Designing a minibinder against a Haemophilus haemolyticus lipoprotein

Our target is a Slam-dependent surface lipoprotein from Haemophilus haemolyticus, or possibly one domain of it: MYIDGTKIPLSSPSIKSNEWLNIRSGTGKVSIDGIETSRDLKVCCGKYTDTRIGTVLSKNKNEDTYFFYNGNLTRNMPVGGTVNYNTGDSILSSYHDELGDTDEAVGTSQFSADFVNKKLTGFLSVNNTKLDIKADISGNTFSGTAQSNAFKSQGIAEGKFYGENAKELGGLVKANDNSWGGAFAAKK

We start from this 67-residue minibinder: MKLEEFKEFLEENFPDLVVFVLRRDGSVILVNAEELVEFLRSEGVTEVEDPLRAFFLVISELARRRR

Computed backbone of the complex, before any changes:
């Protein structure tokens, strides 16, 4: 593929690994604005049969960070009961030092969905930072808040249920002032 | 693979894509396989060797352009 006249190598490993896949973009330019950058692509993970999350990261603090979540949307939502999502992954990025000595880190997540009361609660755990999530479930989506003592600005959470009978979920978090954000996935 | 095959890869692996850009405006972008393929076509691309890498490069450029 060519962007701005530079041939960009497109080879990379499969995303079927149970671990985060890191893909560096190489030394070529990948920018229309003429800003040259080196980027790390992170994708999680083969353990999720119906969910993918990830990020496009730059070591240049002047460049934007991108998060994504995606999946096979649940068509048959549970009508009641409580479901625990005890295996989960997360990634957070911050413009400030709330994540310790790094401005981004990979971590875990856990959630509990109450389909009777339409409530989702959980947290992301990244380095020494815990980000609490409380959301309302509407159909196969959810939206709510993301809060932590580690961040000056609180934020929102949103996402969707994926796979048969909402076996997985994925979503994003972002600060109200846009100073931090991230993505998460979890499965039963 | 040809762009048509790349579209099928995206529809199978990223059927409900949501992209978030971490910056001051907090943009959230919904992108589907057709939009990714149309962008590549507009840049003169006819094939991709590594569909996952192509996916990441395309979402970065689309998000940058939708500011």
């Amino acid at each position: 593929m060519y962007i701005d006249g530079t041939k960009i190598p497109l080879s990379s490993p499969s995303i079927k690994s149970n671990e985060w896949l890191n893909i560096r973009s190489g030394t070529g330019k990948v920018s229309i604005d003429g800003i040259e950058t080196s980027r790390d692509l992170k994708v999680c993970c083969g353990k999720y049969t119906d969910t993918r999350i990830g990020t496009v990261l730059s070591k240049n603090k002047n460049e934007d960070t991108y998060f994504f979540y995606n999946g096979n949307l649940t068509r048959n939502m549970p009508v009641g009961g409580t479901v625990n999502y005890n295996t989960g992954d997360s990634i957070l990025s911050s413009y400030h030092d709330e994540l310790g000595d790094t401005d981004e880190a990979v971590g875990t997540s856990q959630f509990s969905a109450d389909f009777v009361n339409k409530k989702l609660t959980g947290f992301l755990s990244v380095n020494n930072t815990k980000l609490d999530i409380k959301a309302d479930i509407s159909g196969n989506t959810f939206s709510g808040t993301a809060q932590s003592n580690a961040f000056k600005s609180q934020g929102i959470a949103e996402g969707k249920f994926y796979g048969e009978n909402a076996k997985e979920l994925g979503g994003l978090v972002k600060a109200n002032d846009n100073s931090w954000g991230g993505a998460f996935a979890a499965k039963k | 693979m040809k762009l048509e095959e790349f579209k099928e890869f995206l529809e199978e692996n990223f059927p409900d894509l949501v992209v978030f850009v971490l910056r001051r405006d907090g943009s959230v972008i919904l992108v589907n396989a057709e939009e990714l393929v149309e962008f590549l076509r507009s840049e003169g691309v006819t094939e991709v060797e590594d569909p996952l890498r192509a996916f990441f490069l395309v979402i970065s450029e689309l998000a940058r352009r939708r500011r």

The site centres on a target strand running from Thr65 to Asn70, rich in aromatic side chains. The binder's first strand pairs with it, backbone to backbone, while its third helix lies over target residues including Ile15, Ile23, Leu41 and Phe68. All structures and outcomes here are model predictions, and experiments might show otherwise. Each step makes substitutions in the best binder so far, the incumbent, and is compared with it.

We begin with L52M, in the third helix, where the leucine rests on the target's Ile15 and Ile23. The change is predicted to be neutral, so the starting design stays. Methionine keeps Ile15 and trades Ile23 for Leu21, suggesting that either hydrophobic side chain suits this patch.

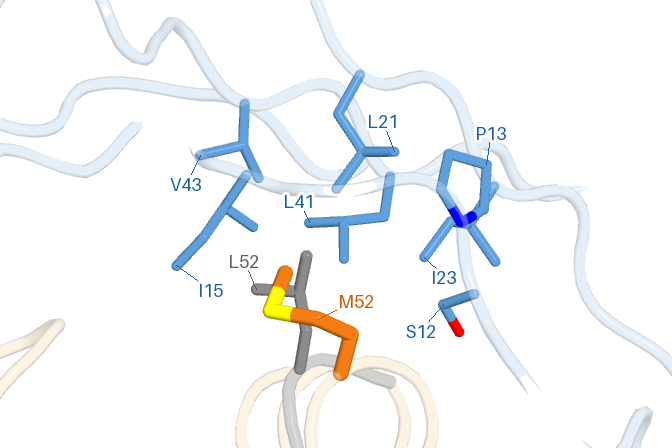
L52M near the target's Ile15, Leu21 and Ile23, with the old side chain gray, the new one orange and target residues blue. In every panel, a dashed line is a polar contact in that particular model; the text counts only contacts that most of the models share.

Further along that helix is E61L, replacing a glutamate that leans on the target's Ile32. Predicted affinity hardly moves, and we leave it behind. Leucine touches the same isoleucine, perhaps offering little beyond what glutamate's carbon stem already supplied.

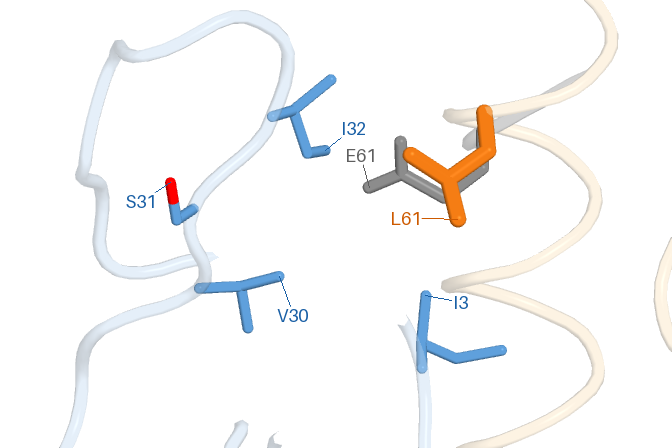
E61L beside the target's Val30 and Ile32.

Now take L17A+L57Y+A63N. Binder Leu17 contacts the target's Phe68 and Asn70, Leu57 its Met1, Ile8 and Val30, and Ala63 its Tyr66. The trio comes out level in the prediction and is not kept. The binder shifts: the new asparagine hydrogen-bonds to target Tyr66 and the tyrosine meets Met1 and Ile32, but the alanine only grazes Asn70, and backbone pairing with target Tyr69 is lost. Gains and losses may cancel.

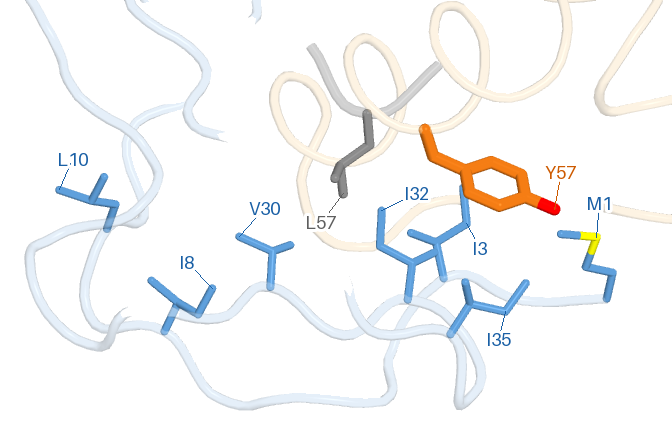
L57Y among the target's Met1, Ile8, Val30 and Ile32.

In L22H+S60V, the leucine, just past the binder's first strand, pairs with target Thr65 and nestles against Phe67, Ser93, Tyr95 and Trp180. The helical serine merely brushes the target's Arg39, Val56 and Tyr66. This pair is predicted to boost binding and becomes the incumbent. Histidine hydrogen-bonds to target Asp64, and valine settles against Arg39. The strand seems to slip, with binder Val21 now pairing with target Phe67. Either substitution could be responsible.

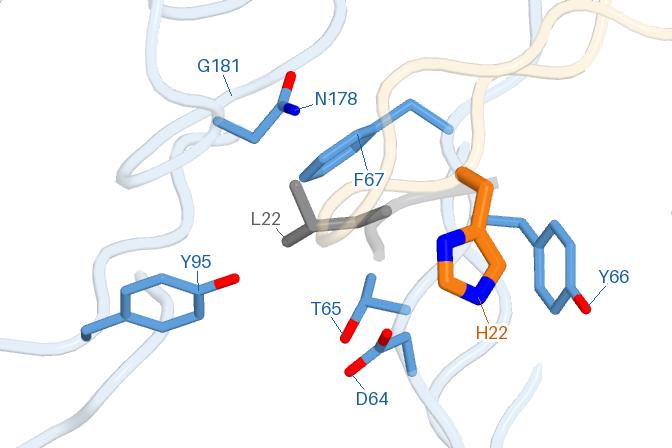
L22H with the target's Asp64, Thr65, Tyr66 and Phe67.

L57V shortens a helical side chain that now touches only the target's Val30. It is predicted to be harmless, but earns no place. Valine reaches both Val30 and Ile32, so a smaller hydrophobic group apparently suffices.

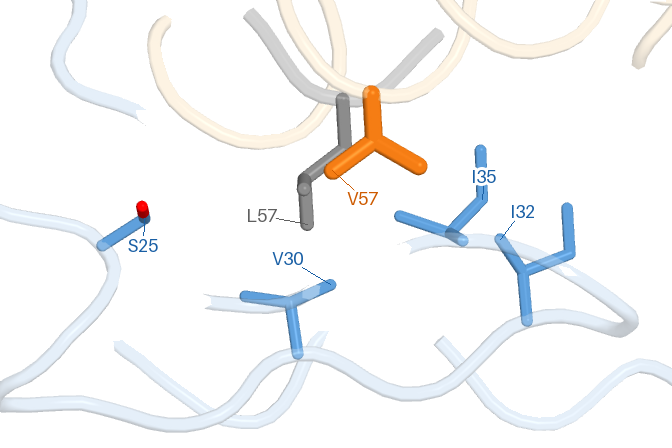
L57V facing the target's Val30 and Ile32.

With R64L we replace an arginine near the helix's end, close to the target's like-charged Arg39. Predicted affinity is lower, and the arginine stays. Leucine finds no lasting partner, and binder Phe56 loses target Ser25 and Asp40. Relieving repulsion might have been expected to help, and the contacts do not really explain the result.

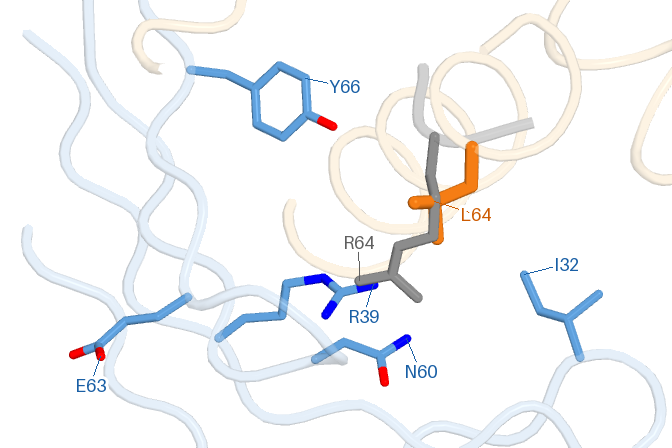
R64L near the target's Arg39, Glu63 and Tyr66.

Next comes L17T+F20I+L57V. Binder Leu17 makes a backbone hydrogen bond to target Asn70, Phe20 lies on the target's Tyr66 and Phe68, and Leu57 on its Val30. The combination comes out ahead in the prediction, and all three carry forward. The new residues keep those partners except Phe68, while binder Asp16 gains hydrogen bonds to target Gly71 and Tyr162. Since L57V alone made little difference, the strand substitutions are the likelier cause. Threonine and isoleucine both branch at the beta carbon, which favors strand geometry.

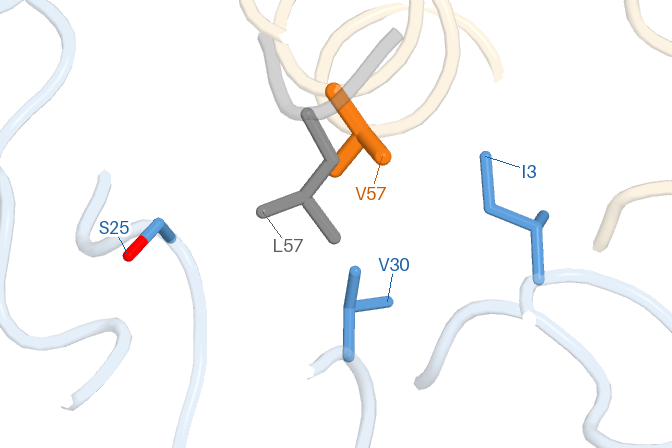
L57V with the target's Ile3, Ser25 and Val30.

Consider V21D+V28P+L30P+V58A. Of these binder residues only Val21 steadily engages the target, pairing with Phe67 and touching Leu172. The set is predicted to be beneficial and becomes the incumbent. The aspartate lies against target Tyr66 and makes a backbone hydrogen bond to Lys174, though it sits near the like-charged Asp64. Binder Pro28 reaches target Glu158 and Leu172, while Pro30 and Ala58 make no steady contact. Binder Val18 pairs with target Tyr69 again, so a reseated strand may contribute, but no single substitution can claim the gain.

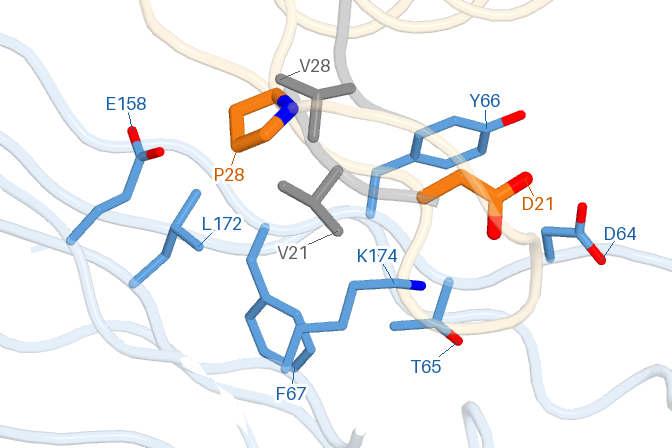
V21D and V28P with the target's Asp64, Tyr66, Glu158, Leu172 and Lys174.

I59L swaps one isomer for another where the helix meets the target's Phe68. Predicted affinity is higher, so we keep it. Leucine touches the same ring, while binder His22 exchanges a hydrogen bond to target Tyr95 for bonds to the backbone of Trp180 and Gly181. Leucine's shape or its greater liking for helices may help, though the local contacts cannot tell us.

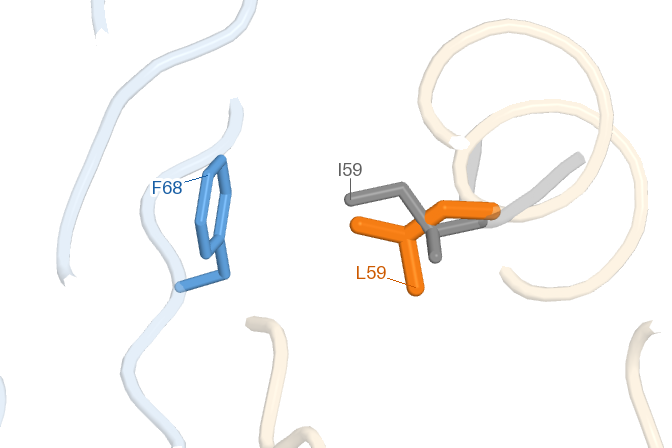
I59L against the target's Phe68.

Then we have F14R+D21E+E47Y+R53W. Binder Phe14 sits among the target's Ile15, Val43, Arg52, Phe68 and Asn70. Asp21 lies by target Asp64, Tyr66 and Lys174, Glu47 has no steady partner, and Arg53 leans on target Ile8 and Ile23. The prediction puts this variant far behind, and it is dropped. No reliable binding arrangement emerges. One suspect is the arginine, which would bring charge into a largely hydrophobic patch beside the target's own Arg52.

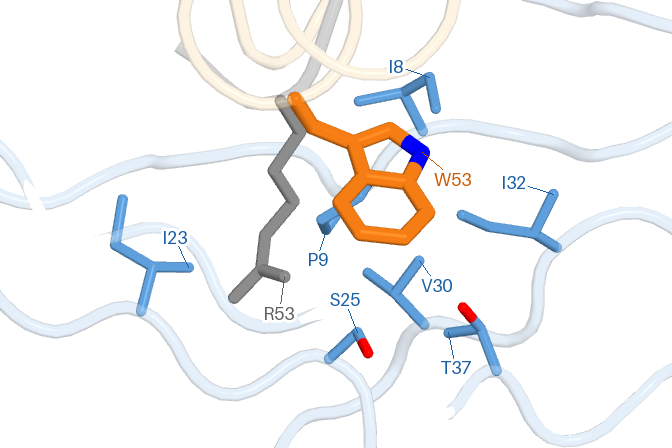
R53W, overlaid on the incumbent's pose, near the target's Ile8, Pro9 and Ile23.

I20K alters a strand residue that pairs with target Phe67 and contacts Leu172 and Lys174. It is predicted to diminish binding, so isoleucine remains. Lysine preserves the pairing but loses Leu172, and binder Asp21 and His22 lose their backbone hydrogen bonds to target Lys174. Probably a hydrophobic contact has been traded for an uncomfortable meeting of two lysines.

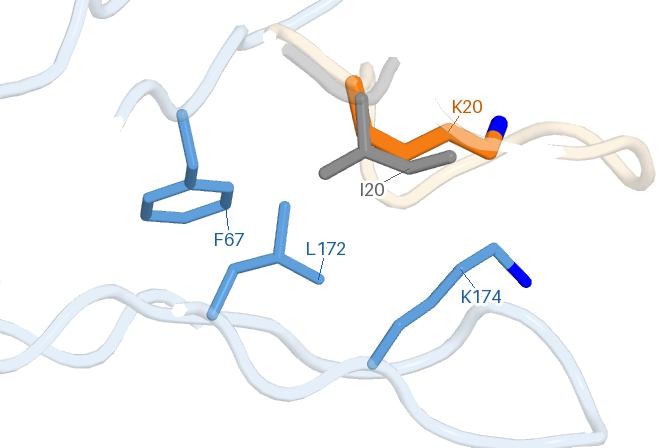
I20K beside the target's Phe67, Leu172 and Lys174.

In D21H+R23K+L52P+V60R, the aspartate starts by target Asp64, Tyr66 and Lys174, and the arginine on Tyr95. The leucine covers target Ile15 and Ile23, and the valine Arg39, Val56 and Tyr66. Together they are predicted to be very harmful and are discarded. Of the aspartate's partners, histidine keeps only Tyr66. Lysine stays on Tyr95, and the new arginine touches Val56, Ser58 and Tyr66. Proline scarcely reaches Ile15 and could distort the helix, though its share of the damage is unknown.

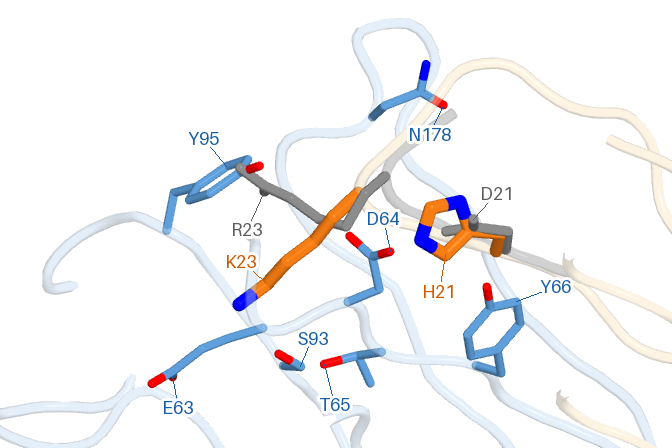
R23K and D21H near the target's Asp64, Tyr66 and Tyr95.

E12Q+F14A+D21Y+A63E replaces a glutamate salt-bridged to target Lys16, the phenylalanine in the patch around Phe68, the aspartate by Asp64, and an alanine on Tyr66. Predicted affinity is much lower, and the incumbent stands. The binder moves, the salt bridge disappears and Ala14 holds nothing steadily, while the tyrosine touches target Lys174 and the new glutamate Tyr66. Losing the well-embedded ring is a plausible cause, but it is not tested alone.

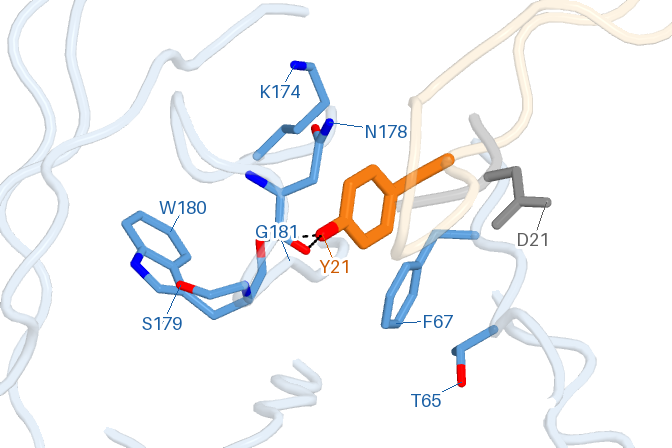
D21Y near the target's Phe67, Lys174 and Trp180.

Now I20K+E49Y+V57A+L59G. The isoleucine lies along target Phe67, Leu172 and Lys174, and the glutamate forms a salt bridge with Lys7 and touches Leu10. The valine contacts target Ile3 and Ile32, and the leucine Phe68. This set is predicted to be strongly deleterious and is set aside. The model cannot place the binder with confidence. I20K already hurt by itself, and trimming two hydrophobic helix residues, one to flexible glycine, probably compounds the loss.

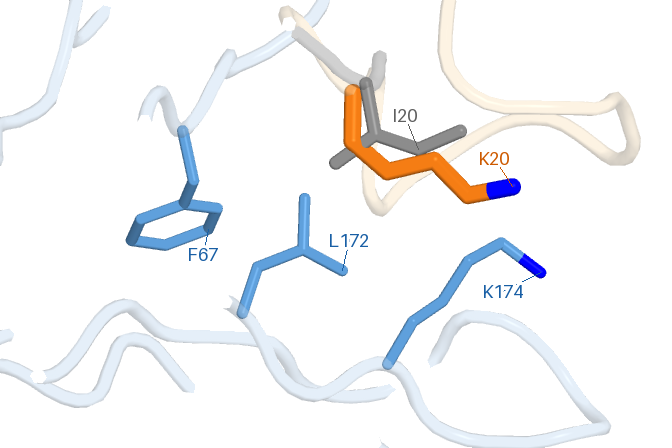
I20K with the target's Phe67, Leu172 and Lys174.

F55L replaces a helical ring that rests against the target's Phe68. The variant falls far behind in the prediction, and phenylalanine stays. Leucine makes no steady target contact, which suggests this position needs the ring's reach or flat face.

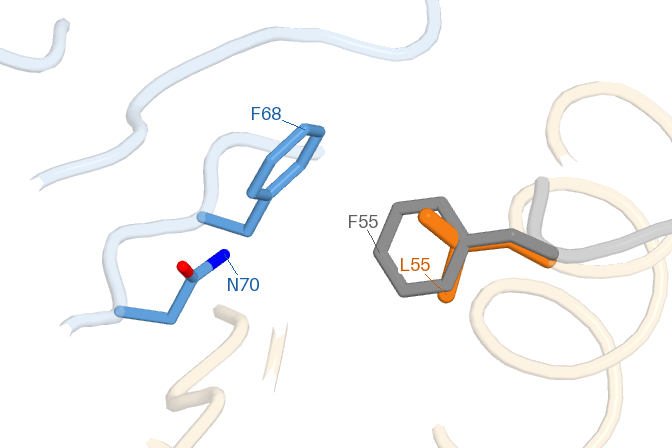
F55L near the target's Phe68 and Asn70.

The best design overall is therefore the one reached with I59L. It carries L17T+F20I+V21D+L22H+V28P+L30P+L57V+V58A+I59L+S60V and comes out far ahead of the start in the prediction.

Its sequence is: MKLEEFKEFLEENFPDTVVIDHRRDGSPIPVNAEELVEFLRSEGVTEVEDPLRAFFVALVELARRRR

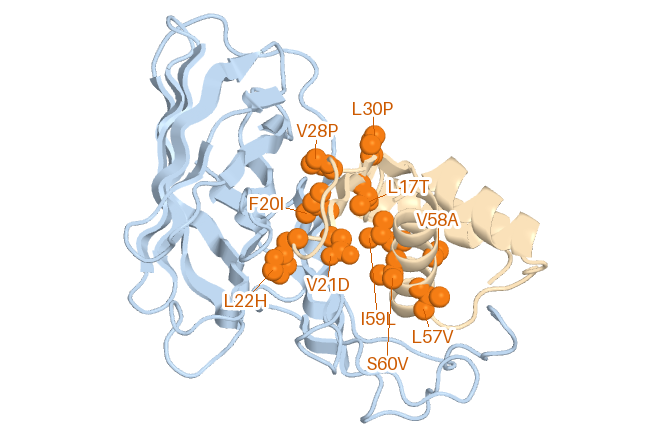
The final complex, with the target pale blue, the binder pale orange and side chains that differ from the start as orange spheres.

So what does this target want? The predictions favor a binder strand whose positions 18, 20 and 22 pair with target Tyr69, Phe67 and Thr65. Position 20 prefers a hydrophobic side chain to lysine beside target Leu172 and Lys174. Binder Thr17, Asp21, His22, Pro28 and Val60 all make contacts, but each arrived with other substitutions, so their individual worth is uncertain.

Around target Phe68, the predictions favor phenylalanine at binder position 55, leucine at 59 and, less certainly, phenylalanine at 14. Positions 52 and 57 tolerate some hydrophobic variety, and 61 accepts glutamate or leucine. Avoid shrinking the ring at 55 or swapping binder Arg64 for leucine, and be wary of proline or glycine in the contacting helix.